# Side-chain changes in a minibinder against a bacterial Aha1-like domain

A tryptophan on an exposed strand marks the site studied here, which also takes in neighbouring strands, loops and helices. The target was a bacterial protein containing an Activator of Hsp90 ATPase homologue 1/2-like C-terminal domain, and the binder had 66 residues. All structures and binding effects were computed and would require experiments to confirm.

Target sequence: MKTQIGPLHVRRSAWIGAPPERVWPHFESFEAFNAWYGTGHRLIEYEPQVGGMVVTHAVADSKPGEALVFSGRVLVCDPPLELTFEQDWLGHGWLAPAKITMLLTPVNGGTLVEIIHHGFEATSTSPGEELNGFEAGWDNHHVLRLRELVEGG

Starting binder: MEIDEFIKDYAIVVPKDGDVEEAYEEFRQIAIEMIDLGYDVIFSYTSNPPNDEEILLKLKLEIREQ

Co-folded model of the target and the binder:
Amino acid sequence: MKTQIGPLHVRRSAWIGAPPERVWPHFESFEAFNAWYGTGHRLIEYEPQVGGMVVTHAVADSKPGEALVFSGRVLVCDPPLELTFEQDWLGHGWLAPAKITMLLTPVNGGTLVEIIHHGFEATSTSPGEELNGFEAGWDNHHVLRLRELVEGG
Amino acid sequence: MEIDEFIKDYAIVVPKDGDVEEAYEEFRQIAIEMIDLGYDVIFSYTSNPPNDEEILLKLKLEIREQ
């Protein structure tokens, strides 16, 4: 792993019964990534290469001018093992972006997939409160959807 | 049915200047050992400060036979 993970983070992990080379195709295009990562928010832009943009909009029941916008650049794209991108909450007042790291680790002929939301220490003077807001939104459904796509074809 | 047959919840408090990553890695190695033994593993982790001096590590490991 090329990215340093700080002490304040959320991880959601599952084992997938296929090697990383079988998992990574689901990271290689907007359509493939959107099929598992694009729930609960909308994937707007996804360029899986260093310097590429990742943009999501939260689906809100409010007016369009109140949409939550998350935007950042890919910092690491190391197929088939790591994707890391910045995630800035545009207009919220963060001092620096958070990060999302997705790790694929070969284990027992399959893959331990981990999605790690981290870097909150840099976002504000109250990083625990920022983290709490995102912890409630994270469950295992993204890693389990990825598993279903890989294992179910 | 073996889904959720074996669930372990852990809560560990570490100092903010302690080695949080080492504590997590020890837990992650347990999960990997269970995978190597042929179990299906799902797990989650969250760290959050309970106060100004300490970080609470909340870990949940779900283990199922394959």
């Amino acid at each position: 792993m090329k990215t340093q993970i700080g002490p304040l983070h959320v991880r959601r992990s599952a084992w997938i019964g296929a090697p990383p080379e079988r998992v990574w195709p689901h990271f290689e295009s907007f359509e493939a990534f959107n099929a598992w990562y694009g729930t609960g928010h909308r994937l707007i832009e996804y360029e899986p290469q260093v310097g590429g943009m990742v943009v999501t909009h939260a689906v809100a029941d409010s007016k369009p001018g109140e949409a939550l916008v998350f935007s950042g650049r890919v910092l690491v794209c190391d197929p088939p093992l790591e994707l890391t991108f910045e995630q800035d909450w545009l207009g919220h007042g963060w001092l620096a972006p958070a990060k999302i790291t997705m790790l694929l680790t070969p284990v027992n002929g399959g893959t331990l997939v981990e999605i790690i939301h981290h870097g909150f220490e840099a976002t504000s003077t109250s990083p625990g409160e920022e983290l709490n807001g995102f912890e409630a939104g994270w469950d295992n459904h993204h890693v389990l959807r990825l598993r279903e796509l890989v294992e179910g074809g | 049915m073996e889904i959720d047959e074996f669930i372990k919840d852990y809560a560990i408090v570490v100092p903010k200047d302690g080695d949080v990553e080492e504590a997590y890695e020890e837990f992650r190695q347990i999960a990997i050992e269970m995978i190597d033994l042929g179990y299906d593993v799902i797990f989650s982790y969250t760290s959050n400060p309970p106060n100004d001096e300490e970080i609470l590590l909340k870990l949940k490991l779900e283990i199922r036979e394959q």

Initially, the binder's second strand paired with the target strand running from H9 to W15, while its first helix lay against the adjoining surface. Each step modified the current lead, the best design up to that point. Below, residues belong to the binder unless attributed to the target.

## 1. S47L and N48Y

Under S47L and N48Y, predicted affinity moved downward. Both sit in the second strand. Leucine touched target P7 and L8 but lacked serine's backbone pairing with target H9, while tyrosine left target L131 and N132 for E135, which lost its salt bridge to K58. The bulkier pair may have disturbed the strand's end, and the starting design was kept.

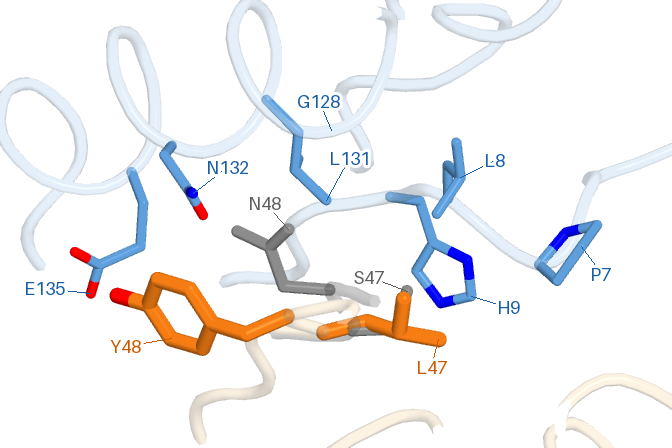
S47L and N48Y near target P7, L8, H9, L131, N132 and E135, with old side chains gray, new ones orange and target residues blue. In every panel, a dashed line is a polar contact in that particular model; the description keeps to bonds found in a majority of the models.

## 2. Y24F and F43N

Predicted binding after Y24F and F43N was essentially unchanged. Without its hydroxyl, helix residue 24 lost hydrogen bonds to target R11 and E114 and rested on target H9. N43 bonded to target N140, and the pairing with target S13 and W15 shifted by one binder residue. New contacts apparently offset the old, and neither change was retained.

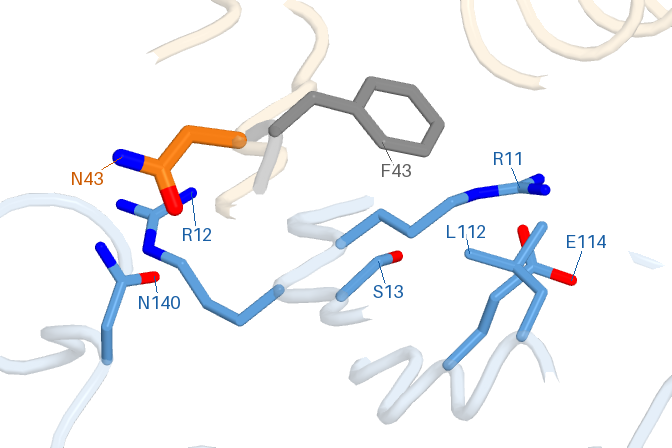
F43N among target R11, S13, L112 and N140.

## 3. Y45F and P49E

Y45F with P49E had the predicted advantage over the current lead. In the second strand, phenylalanine preserved tyrosine's packing on target H9 and R11, suggesting that the ring sufficed. In the following loop, glutamate lay against target L8 and G128 as proline had. R28 gained contact with target L112 and no longer crowded the like-charged target R11. Both changes were carried forward, their contributions unresolved.

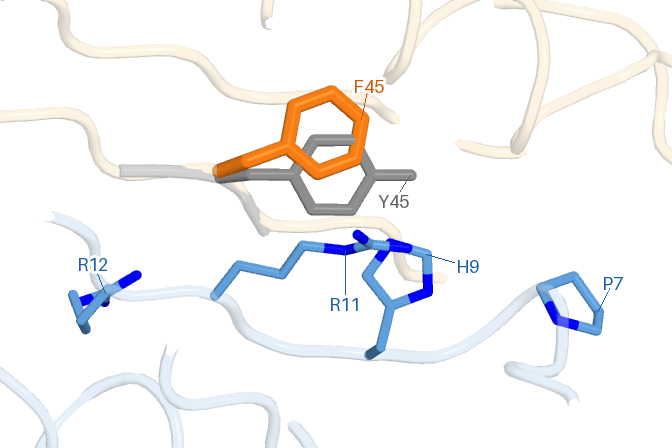
Y45F beside target H9, R11 and R12.

## 4. Y24D, I35V and N48H

By the predictions, Y24D, I35V and N48H together were a loss for binding. D24 formed a salt bridge with target R11 but gave up the bond to target E114. V35, in the helix, kept isoleucine's partners. H48 bonded to target N132 and E135 but left target G128 and L131. The lost contacts perhaps outweighed the new ones, and the lead stood.

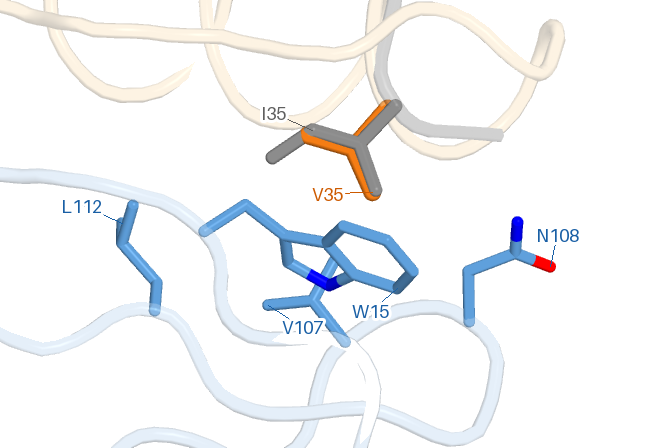
I35V near target W15, V107 and N108.

## 5. R28E and N48F

With R28E and N48F, computed affinity fell sharply. From the helix, arginine had made a salt bridge with target E114 and a hydrogen bond to target T105; glutamate lost both and set one negative charge against another. Phenylalanine could not reproduce asparagine's bonds to target G128 and N132. Either change could account for the fall, and both were dropped.

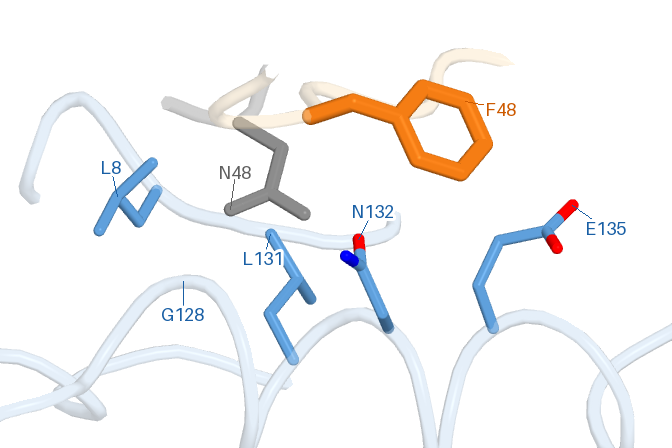
N48F near target G128, L131, N132 and E135.

## 6. I42V and F43T

After I42V and F43T, modelled binding improved. Valine still touched target N140, though no longer L144. Threonine kept the backbone pairing with target S13 and replaced phenylalanine's packing there with a hydrogen bond. A small polar side chain plausibly suited that serine, and both new residues favor strands. This variant became the current lead.

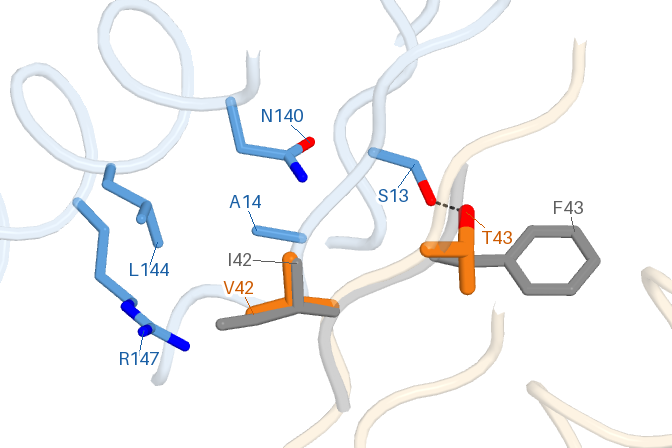
I42V and F43T near target S13, N140 and L144.

## 7. Y24W and T43H

Against Y24W and T43H, the current lead held a large predicted advantage and was kept. Tryptophan rested on target H9, abandoning tyrosine's contacts with target R11 and E114, and E21 lost its salt bridge to target R11. Histidine retained the bonds to target S13. Since position 24 had moved similarly in step 2 without penalty, the contacts did not fully explain the drop.

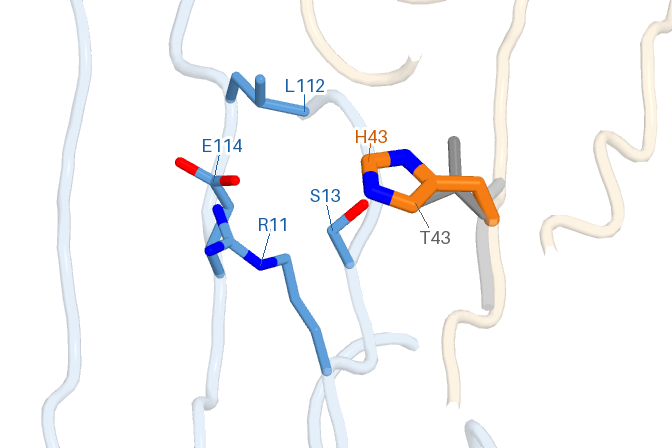
T43H near target R11, S13, L112 and E114.

## 8. I35Q, D40E and F45Y

The combination of I35Q, D40E and F45Y was a large computed loss and was discarded. Glutamine still met target W15 but lost isoleucine's packing on target V107 and its backbone bond to target N108. Strand residue E40 preserved the salt bridge with target R147, and Y45 added a bond to target H9. A polar residue on a hydrophobic patch was a plausible, unisolated cause.

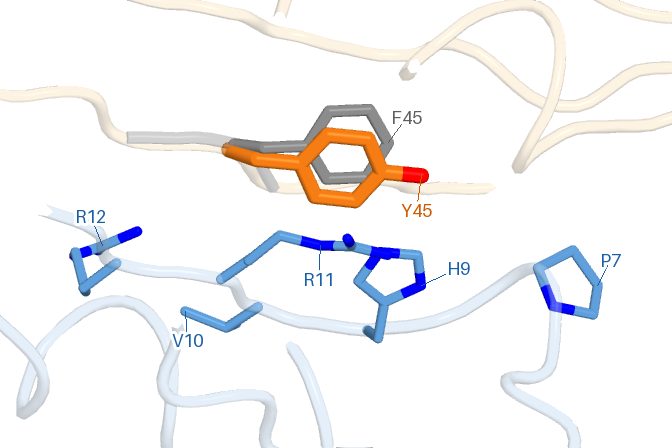
F45Y beside target H9, R11 and R12.

## 9. V20L and S47M

Under V20L and S47M, expected affinity declined, leaving the lead in place. In the helix, leucine touched target P7 just as valine had. Methionine also reached target P7 but lost serine's hydrogen bonds, including the backbone pairing with target H9. As in step 1, a large residue here seemed to interrupt the shared sheet.

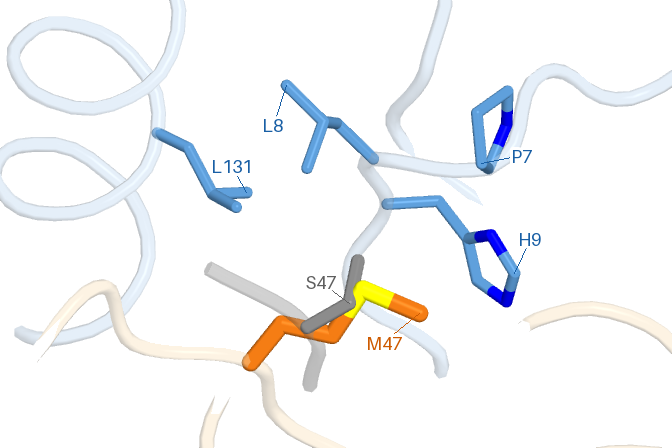
S47M near target P7, L8 and H9.

## 10. E21D and I35L

Predicted binding after E21D and I35L was greatly reduced, and neither was kept. The shorter acid at helix position 21 lost the salt bridge with target R11. Leucine stayed on target W15 but parted from target V107 and N108, suggesting that side-chain shape mattered here as well as hydrophobicity.

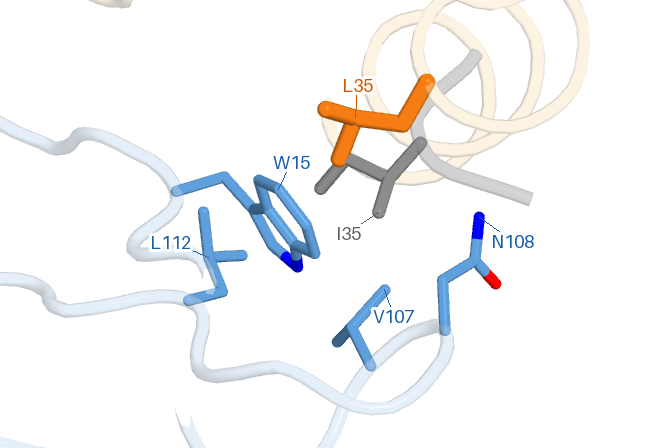
I35L near target W15, V107 and N108.

## 11. E21K and D40S

E21K with D40S tied with the current lead in predicted binding and did not replace it. Lysine made no lasting target contact, and serine exchanged the salt bridge with target R147 for a hydrogen bond. Neither original charge pair appeared essential, which pointed toward I35L as the likelier liability in step 10.

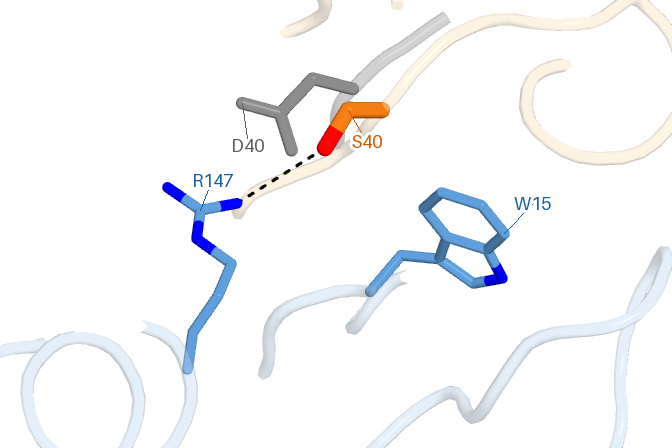
D40S near target W15 and R147.

## 12. S47M, N48E and E62D

In the models, S47M, N48E and E62D were a loss for binding and were set aside. Methionine touched target P7, L8 and L131, again without pairing to target H9. Asparagine 48 had only grazed the target in this lead; glutamate brought a probably repulsive charge near target E135, whose salt bridge with K58 disappeared. In the third strand, D62 lost a marginal contact with target N140.

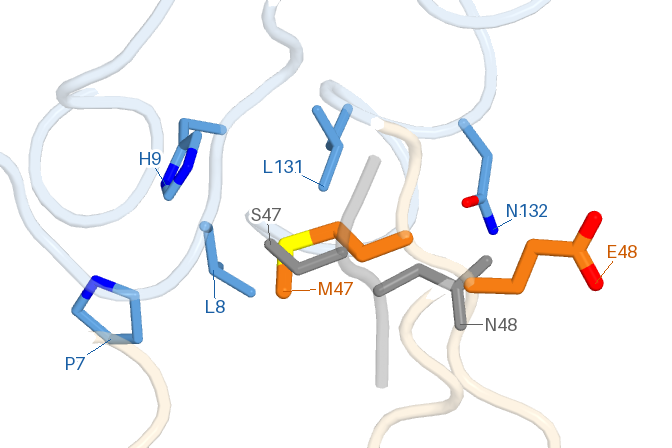
S47M and N48E near target P7, L8, H9, L131 and N132.

## 13. D40N and S47N

With D40N and S47N, computed affinity dropped steeply, and the lead stood. Neutral N40 lost the salt bridge with target R147 and, unlike serine, supplied no hydrogen bond instead. N47 bonded to the backbone of target P7 but not H9, so polarity alone did not appear to preserve the pairing.

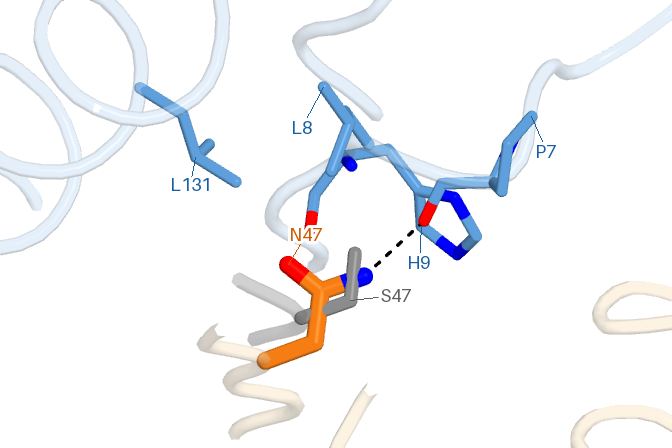
S47N near target P7, L8 and H9.

## 14. V20Q and N48H

Modelled binding after V20Q and N48H was reduced, and both were dropped. Glutamine kept valine's contact with target P7, and histidine, like asparagine, only brushed the target. Salt bridges from E21 to target R11 and from K58 to target E135 vanished, but the local contacts offered little explanation.

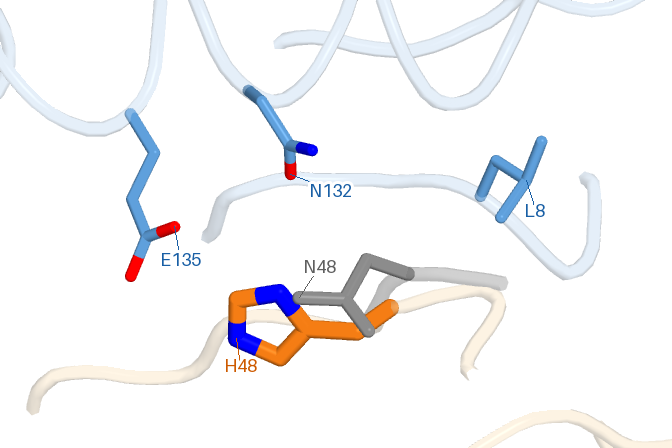
N48H near target L8, N132 and E135.

## 15. I35L and S44D

Compared with I35L and S44D, the current lead was strongly favored in predicted binding and was retained. Strand residue D44 kept serine's contacts and added a salt bridge with target R12, although T46 lost its bond to that arginine. Leucine again missed target V107, making it the feature shared with step 10.

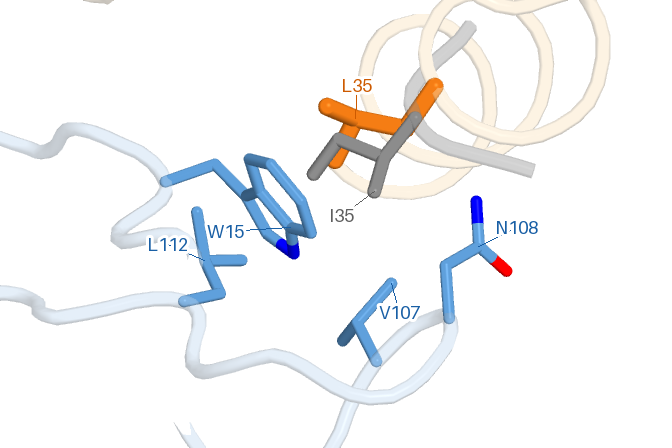
I35L beside target W15, V107, N108 and L112.

## 16. D36N, S47A and Q66R

D36N, S47A and Q66R together were a predicted gain for binding and were carried forward. Helix residue 36 remained at the fringe of target V107 and N108. Alanine lost serine's side-chain bonding but kept the backbone pairing with target H9, and N48 settled back against target G128 and L131. The terminal arginine packed on target W15, which glutamine had only skimmed. Small size at 47 and arginine against an aromatic ring may both have helped.

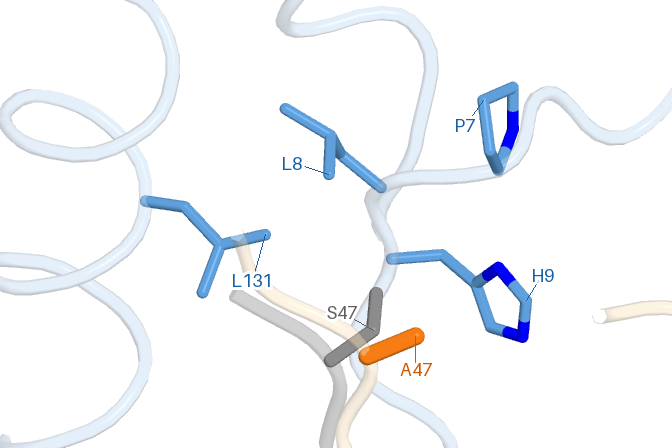
S47A near target P7, L8, H9 and L131.

## 17. E21K, F27K and E49L

Under E21K, F27K and E49L, predicted affinity did not move appreciably, and the lead was kept. Helix positions 21 and 27 had no stable target contact before or after. Leucine stayed on target L8 but lost glutamate's packing and hydrogen bond at target G128, contacts that therefore seemed dispensable.

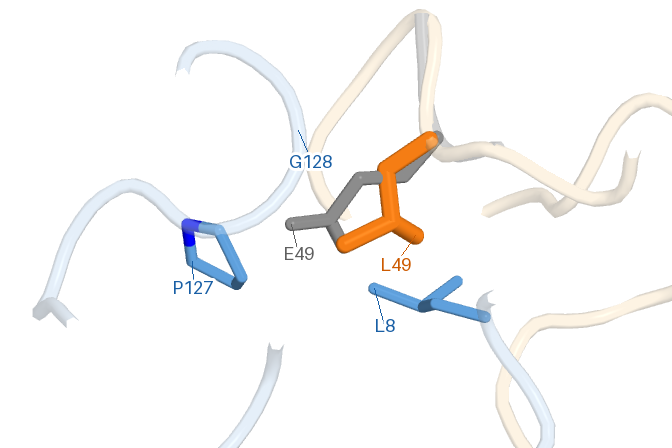
E49L near target L8, P127 and G128.

## What the predictions favor at this site

The best design came from step 16 and carried D36N, I42V, F43T, Y45F, S47A, P49E and Q66R. It was predicted to bind far better than the starting design, with a confidently modelled interface.

Final binder: MEIDEFIKDYAIVVPKDGDVEEAYEEFRQIAIEMINLGYDVVTSFTANEPNDEEILLKLKLEIRER

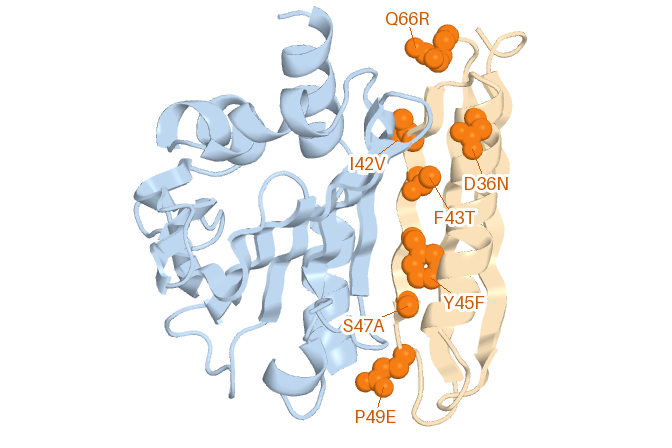
The final complex, with the target pale blue, the binder pale orange and side chains differing from the start as orange spheres.

The predictions favor a strand pairing through positions 41, 43, 45 and 47 with target W15, S13, R11 and H9. The preferred side chains were threonine at 43, an aromatic ring at 45, alanine or serine at 47, and asparagine at 48 facing target G128, L131 and N132. From the helix, they favor isoleucine at 35 spanning target W15 and V107, with Y24 and R28 meeting target E114. K58 complemented target E135 and R66 covered target W15, while positions 21, 27 and 49 appeared tolerant.

Predicted binding suffered in variants with larger residues at 47, rings at 48, substitutes for I35, or acids facing target E114 or E135. Because changes always came in combination, these preferences remain inferences.